# Fitting a minibinder to a helical face of a phage protein

How does a small protein cover a surface that is both oily and charged? The target, a phage protein, presents helices on which aliphatic and aromatic side chains lie among glutamates and histidines. A partner has to shield the nonpolar patches from water while leaving the polar groups something to bond with.

Target sequence: MSQKKVFTSEQAKEIGRMLGVSWKKFDIEQFRMGLDVELEHGTCDSHTNVTGDDGFVTGKIALAHLNEFPDYYTRLEKMEEEAEAFWEGK

Starting minibinder, 77 residues: MSEREREERREMERFGRRSAAHDLTLAAGLARRAGLPDDLVRAIRRGDASVDESMSSASRVSRTLFRRAIRFLALAS

All structures and outcomes here come from computation, with nothing measured at the bench. Each variant is built on the best design so far and compared with it. Substitutions are always in the binder, and the target's residues are marked as such.

## The central contacts of helices 1 and 4

What happens when we change leucine 65 to phenylalanine and arginine 68 to serine, both on helix 4? Leu65 rests against target Ile61, while Arg68 forms a salt bridge with target Glu38 and touches target Leu76.

Prediction: Binding becomes less likely, and the model finds no reliable placement for the binder. The lost charge pair or the bulkier ring could be responsible.

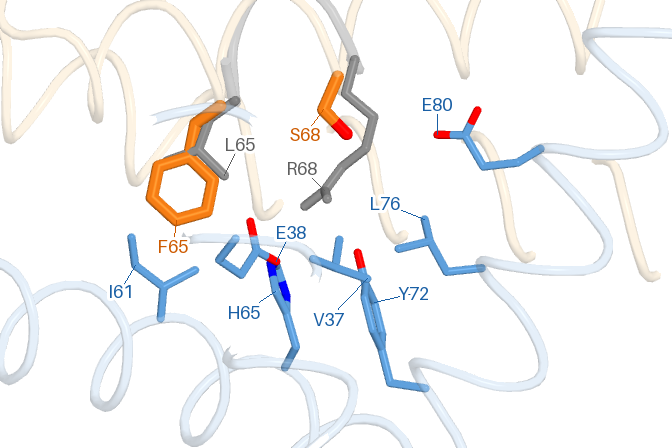
Arginine 68 to serine and leucine 65 to phenylalanine, overlaid on the earlier pose near target Glu38 and Ile61, with old side chains gray, new ones orange and target residues blue. Here and below, any dashes link polar atoms that lie close in one sampled model; the discussion ignores those that don't recur across predictions.

How about phenylalanine 15 to histidine with phenylalanine 72 to asparagine? Phe15, on helix 1, nestles among target Phe69, Tyr72, Arg75 and Leu76. Phe72, on helix 4, covers target Leu76, Met79 and Glu80.

Prediction: Modelled affinity falls steeply, and no convincing complex forms. Polar replacements probably suit this largely oily patch poorly, since burying them costs their hydrogen bonds to water.

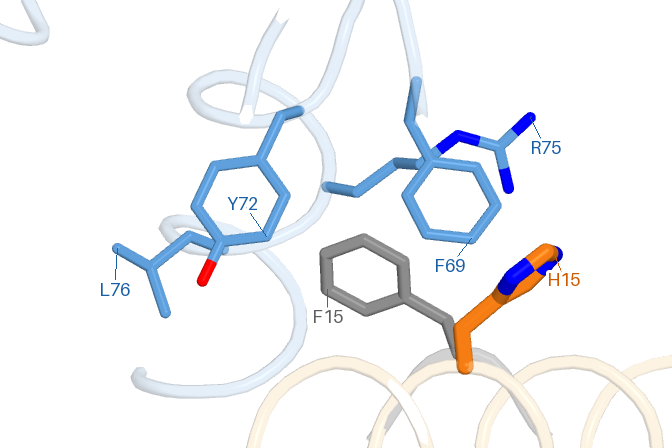
Phenylalanine 15 to histidine, among target Phe69, Tyr72, Arg75 and Leu76.

What follows from leucine 26 to phenylalanine and threonine 64 to alanine? Leu26, on helix 1, touches target Ile61; Thr64, on helix 4, has no steady partner.

Prediction: Computed affinity rises, and both substitutions are carried forward. Phe26 spans target Lys60, Ile61 and Ala64, and binder Ala64 meets target His41. Binder Arg18 gains packing against target Glu68, while binder His22 loses its contact with target Ala64 and its hydrogen bond to target His65. Broader nonpolar coverage may explain the gain, though neither substitution is tested alone.

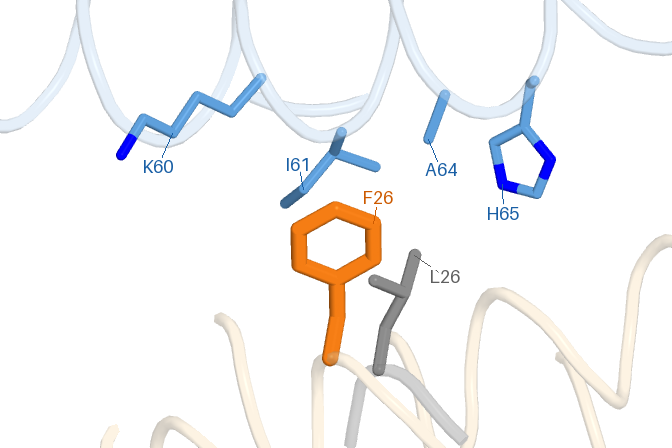
Leucine 26 to phenylalanine, beside target Lys60, Ile61 and Ala64.

Along helix 1, what comes of methionine 12 to lysine and aspartate 23 to threonine? Met12 lies against target Met79, and Asp23 hydrogen-bonds to target His65.

Prediction: By the model, this variant is far less likely to bind, and its position is uncertain. Lysine brings charge to a nonpolar contact, and threonine may fall short of the histidine.

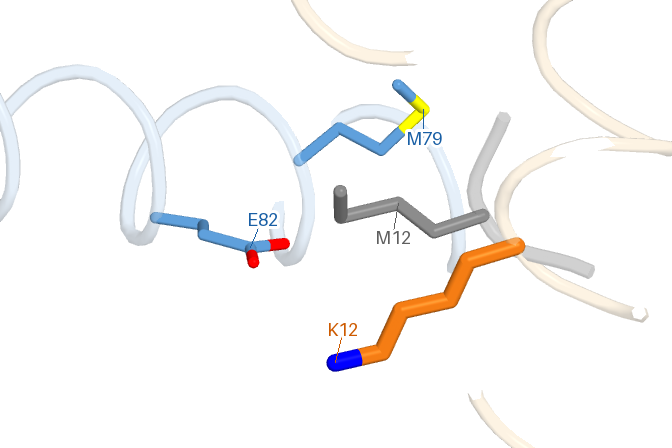
Methionine 12 to lysine, near target Met79 and Glu82.

What if we change histidine 22 to asparagine and arginine 60 to threonine? His22, on helix 1, leans on target His65 and hydrogen-bonds to target Glu68. Arg60, on helix 4, touches target Cys44.

Prediction: Expected affinity drops sharply, with no dependable pose. Both replacements are shorter and may fail to reach the old partners.

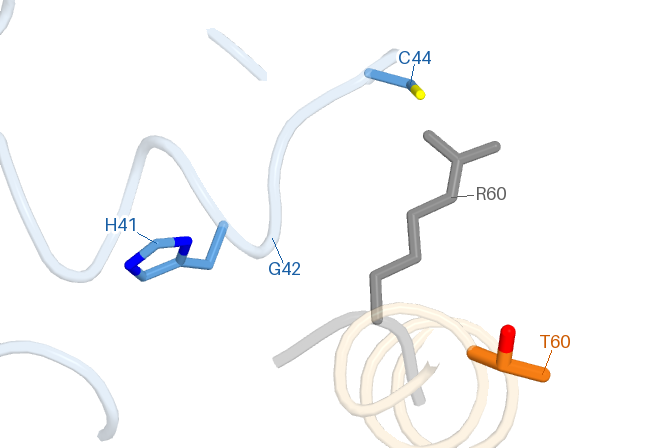
Arginine 60 to threonine, overlaid on the earlier pose near target His41, Gly42 and Cys44.

## The surface around target Met79 and its flanks

How does helix 4 respond to leucine 65 to alanine and phenylalanine 72 to isoleucine? Leu65 contacts target Ile61, and Phe72 contacts target Leu76, Met79 and Glu80.

Prediction: Binding is much less likely, and the model cannot settle the complex. Both positions stay nonpolar, which suggests that size and shape matter too.

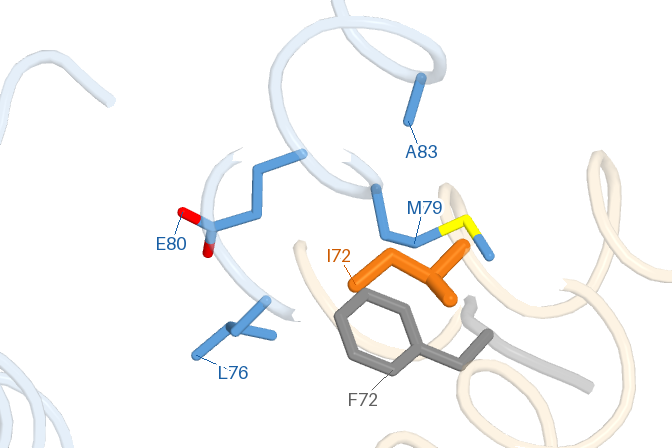
Phenylalanine 72 to isoleucine, beside target Leu76, Met79 and Glu80.

What do arginine 9 to glutamine and leucine 75 to valine do? Arg9, on helix 1, pairs with target Glu82 in the starting design but now has no steady contact. Leu75, on helix 4, touches target Met79, Ala83 and Phe86.

Prediction: The model finds binding more likely, and this becomes the best design so far. Val75 keeps those partners and adds target Glu82, while Gln9 has none. Binder Phe72 now reaches target Ala83, and binder Ala74 reaches target Trp87. The smaller valine plausibly lets the helix sit closer, although glutamine may contribute.

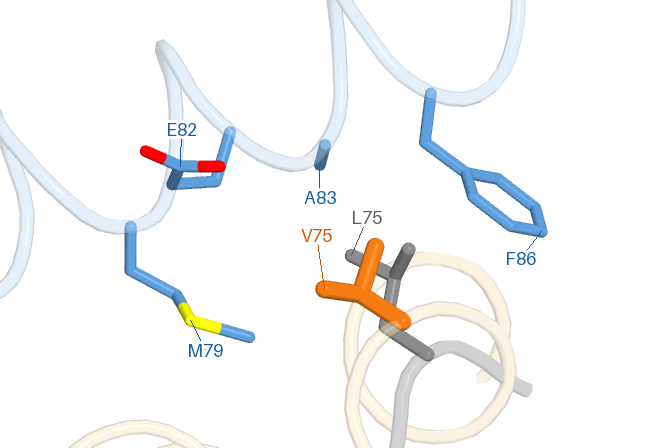
Leucine 75 to valine, among target Met79, Glu82, Ala83 and Phe86.

Where do phenylalanine 15 to asparagine and phenylalanine 72 to alanine lead? Both rings now touch target Leu76 and Met79, among other neighbours.

Prediction: Computed affinity falls a long way, leaving no trustworthy pose. Removing both rings probably hollows out the nonpolar centre of the interface.

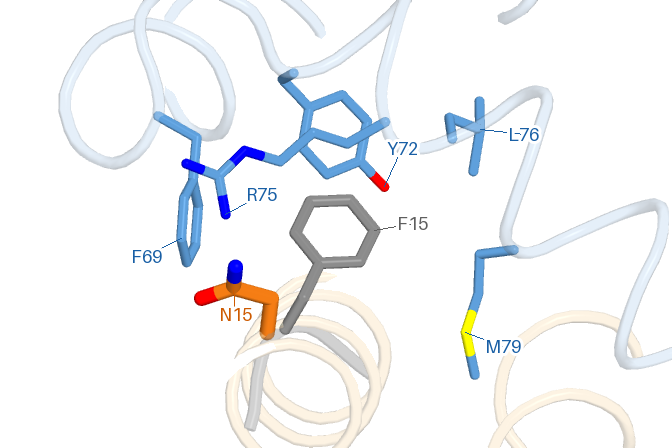
Phenylalanine 15 to asparagine, overlaid on the earlier pose near target Phe69, Tyr72 and Leu76.

What about valine 61 to histidine with valine 75 to leucine? Val61, on helix 4, touches target Gly42; Val75 meets target Met79, Glu82, Ala83 and Phe86.

Prediction: The variant is far less likely to bind, and the model cannot place it reliably. Leucine may undo the closer fit, and histidine may be hard to accommodate in this design.

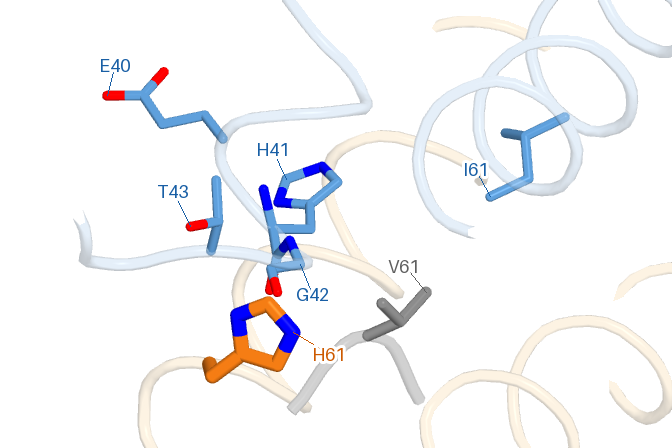
Valine 61 to histidine, overlaid on the earlier pose near target His41, Gly42 and Ile61.

How does helix 1 take glycine 16 to leucine, serine 19 to valine and aspartate 23 to threonine? Gly16 grazes target Met79, Ser19 touches and hydrogen-bonds to target Tyr72, and Asp23 bonds to target His65.

Prediction: Modelled affinity plunges, with no clear binding arrangement. Valine cannot make serine's hydrogen bond, threonine may lose aspartate's, and leucine may crowd the space that glycine leaves.

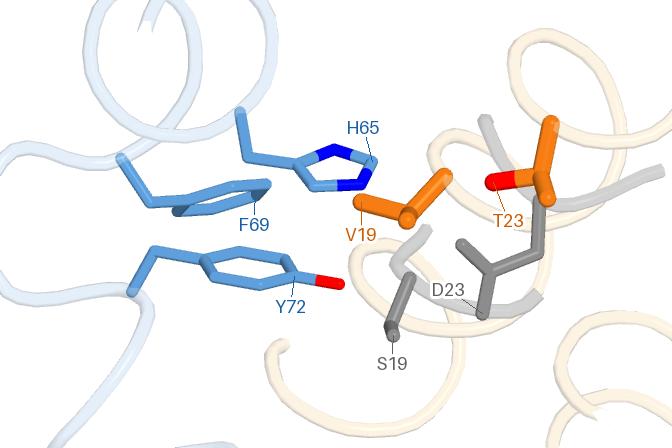
Serine 19 to valine and aspartate 23 to threonine, near target His65, Phe69 and Tyr72.

What results from serine 50 to valine with valine 75 to leucine? Ser50, on helix 3, has no steady target contact, while Val75 sits between target Met79 and Phe86.

Prediction: Expected affinity falls. Val50 finds no partner, Leu75 loses target Glu82, binder Phe72 loses target Ala83, and binder Phe26 loses target Lys60. This fits a preference for the smaller residue at binder position 75, and suggests that histidine contributes to the larger fall when it accompanies this leucine.

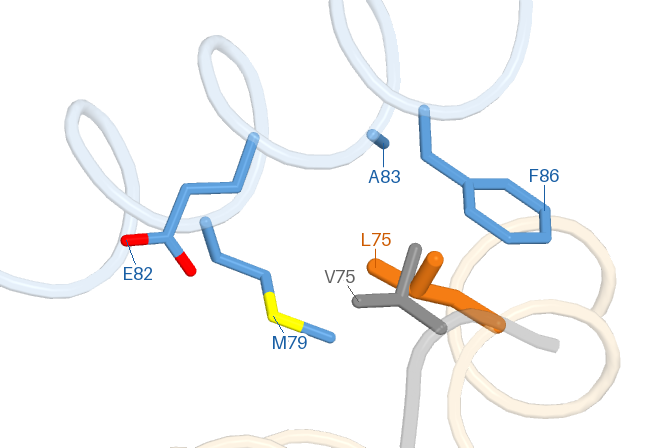
Valine 75 to leucine, among target Met79, Glu82, Ala83 and Phe86.

## The polar contacts and their neighbours

What should we expect of serine 19 to isoleucine and arginine 68 to lysine? Ser19 hydrogen-bonds to target Tyr72, and Arg68 pairs with target Glu38.

Prediction: Binding is much less likely by the model, which offers no firm pose. Isoleucine adds bulk and removes a hydroxyl. Lysine keeps the charge but lacks arginine's broad hydrogen-bonding group, so either substitution could matter.

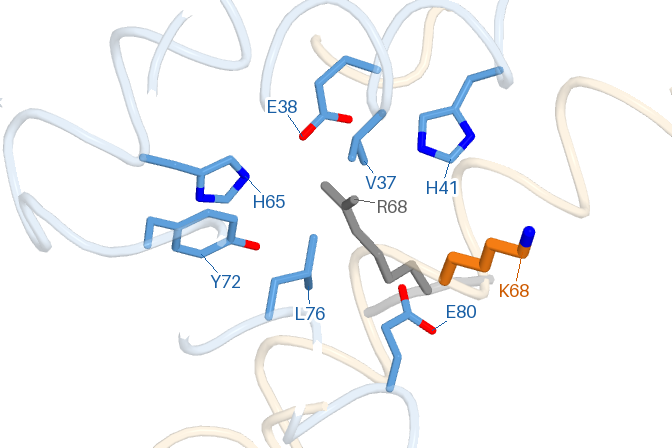
Arginine 68 to lysine, overlaid on the earlier pose near target Glu38, Tyr72 and Leu76.

And aspartate 23 to leucine with alanine 64 to glutamine? Asp23 bonds to target His65, and binder Ala64 lies against target His41.

Prediction: Computed affinity drops heavily, and the complex is unresolved. Leucine has no polar group for the histidine, and glutamine may be too large for alanine's place.

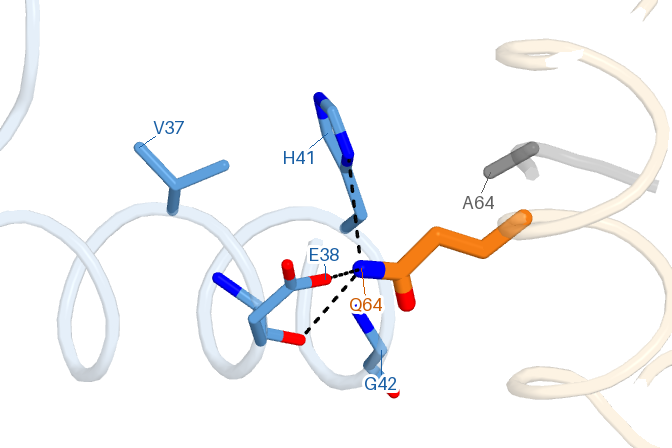
Alanine 64 to glutamine, near target Val37, Glu38, His41 and Gly42.

What is the effect of glycine 16 to tyrosine, aspartate 23 to histidine and valine 75 to phenylalanine? Gly16 brushes target Met79, Val75 also contacts that methionine, and Asp23 bonds to target His65.

Prediction: The model rates binding far less likely and gives no secure placement. Two new rings may crowd the methionine, and the aspartate's carboxylate is lost as well.

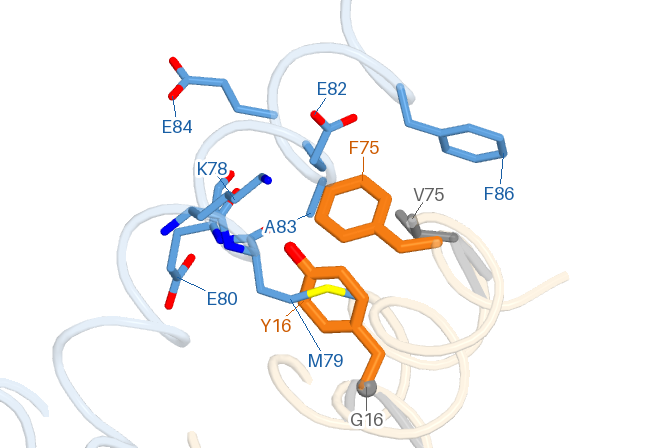
Valine 75 to phenylalanine and glycine 16 to tyrosine, overlaid on the earlier pose near target Met79, Ala83 and Phe86.

How do arginine 18 to tyrosine, arginine 68 to asparagine and alanine 74 to tryptophan fare? Arg18 pairs with target Glu68 and touches target Phe69, Arg68 pairs with target Glu38, and Ala74 meets target Trp87.

Prediction: A large fall in modelled affinity follows, without a credible pose. Removing positive partners for the glutamates is a likely cause, though tryptophan's bulk could add to it.

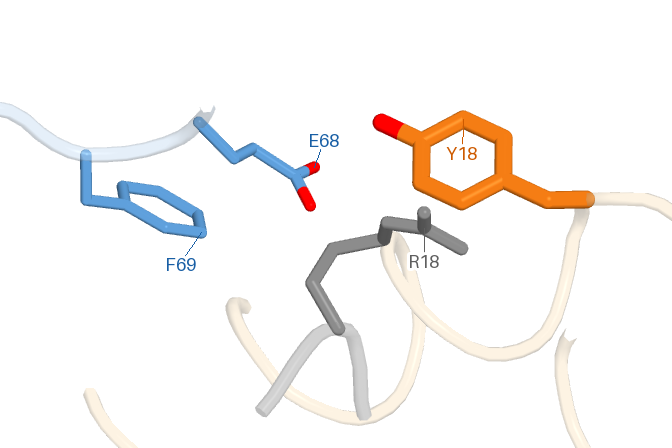
Arginine 18 to tyrosine, overlaid on the earlier pose beside target Glu68 and Phe69.

## Along helix 4 and across to helix 1

What happens with histidine 22 to valine and phenylalanine 72 to leucine? His22 engages target His65 and Glu68; Phe72 covers target Leu76, Met79, Glu80 and Ala83.

Prediction: Expected affinity falls sharply, and the binder shifts. Val22 has no steady partner, and Leu72 retains only target Glu80. Binder Met12, Arg18 and Ala74 lose packing against target Glu82, Glu68 and Trp87, respectively. One or both of the old rings probably help hold the binder in register.

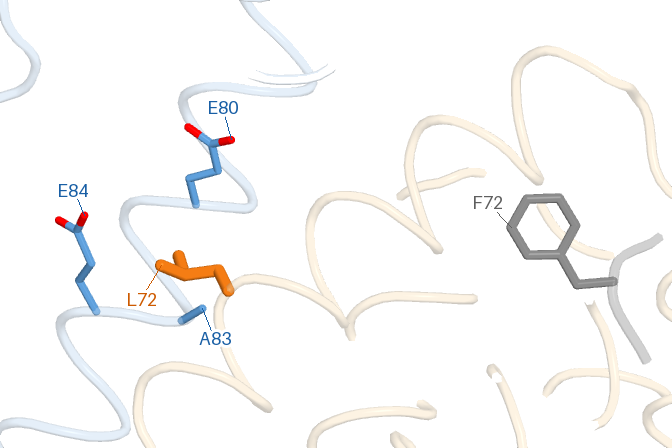
Phenylalanine 72 to leucine, with the old binder overlaid on the new pose near target Glu80, Ala83 and Glu84.

What if phenylalanine 72 to leucine comes instead with arginine 60 to tryptophan? Phe72 covers the patch around target Leu76, and Arg60 touches target Cys44.

Prediction: Binding is again far less likely by the model, this time with no settled pose. The shared leucine points toward a need for the ring, although neither variant isolates it.

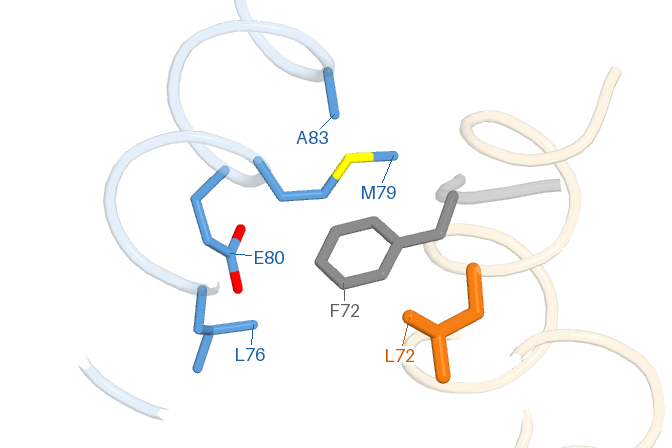
Phenylalanine 72 to leucine, overlaid on the earlier pose near target Leu76, Met79, Glu80 and Ala83.

What comes of leucine 65 to phenylalanine and alanine 74 to tyrosine? Leu65 touches target Ile61, and Ala74 touches target Trp87.

Prediction: Computed affinity declines. Each new ring keeps the old partner without gaining another, and binder Phe26 loses target Lys60. The extra bulk seems to buy nothing, but the contacts do not fully explain the decline.

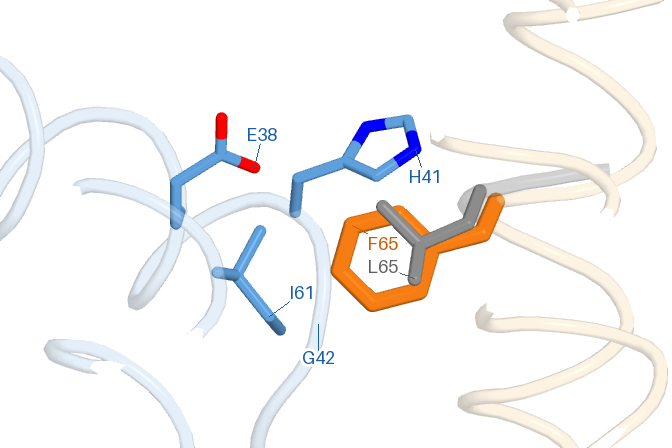
Leucine 65 to phenylalanine, near target Glu38, His41 and Ile61.

What do histidine 22 to arginine, phenylalanine 26 to leucine and valine 61 to histidine do together? His22 engages target His65 and Glu68, Phe26 spans target Lys60, Ile61 and Ala64, and Val61 touches target Gly42.

Prediction: Modelled affinity rises, and all three are kept. Arg22 still rests on target His65 and forms a salt bridge with target Glu68, though binder Arg18 loses its packing there. Leu26 holds target Ile61 and Ala64. His61 lies against target Val57 and Ile61 and hydrogen-bonds to target Thr58. The new charge pair and hydrogen bond plausibly drive the gain. Since His61 also appears in a much poorer variant, its value probably depends on the accompanying residues.

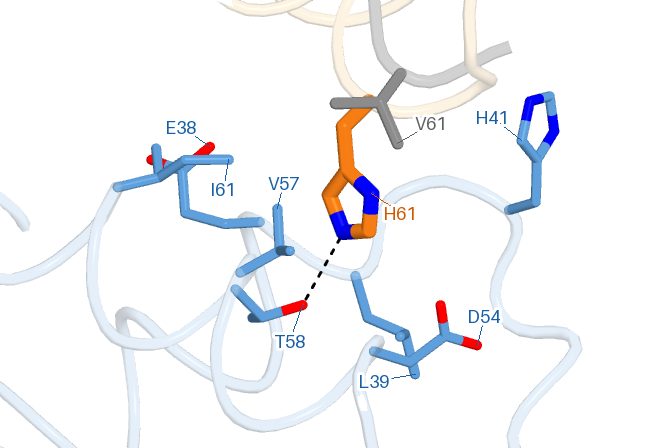
Valine 61 to histidine, near target Val57, Thr58 and Ile61.

## The whole interface

This last variant is the best overall, with predicted affinity far above the start and a confidently modelled interface. It differs from the start in carrying Gln9, Arg22, His61, Ala64 and Val75.

Final sequence: MSEREREEQREMERFGRRSAARDLTLAAGLARRAGLPDDLVRAIRRGDASVDESMSSASRHSRALFRRAIRFLAVAS

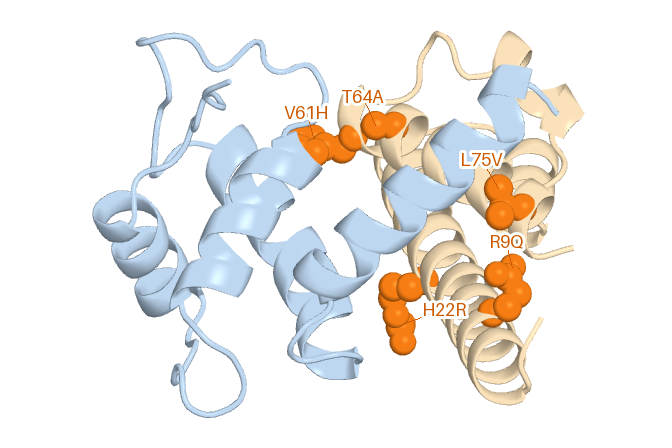
The final complex, with the target pale blue, the binder pale orange and side chains that differ from the start as orange spheres.

So what does this target want? The predictions favor an aromatic centre, with binder Phe15 and Phe72 over target Leu76 and Met79, and binder Met12 alongside. They favor compact Ala74 and Val75 on the binder near target Trp87 and Phe86, and binder Leu26 and Leu65 around target Ile61, with phenylalanine also accommodated at position 26.

Around that core, they favor matched polar partners: binder Arg18 and Arg22 for target Glu68, binder Arg68 for target Glu38, and binder Ser19 and Asp23 for target Tyr72 and His65. Binder His61 can add a bond to target Thr58 in a suitable background. Binder Arg71 pairs with target Glu80 but is never varied.

The predictions disfavor variants that shrink the central rings, strip away polar partners, or add bulk at binder positions 16, 74 and 75. Because every variant combines substitutions, these patterns are firmer than the case for any single residue.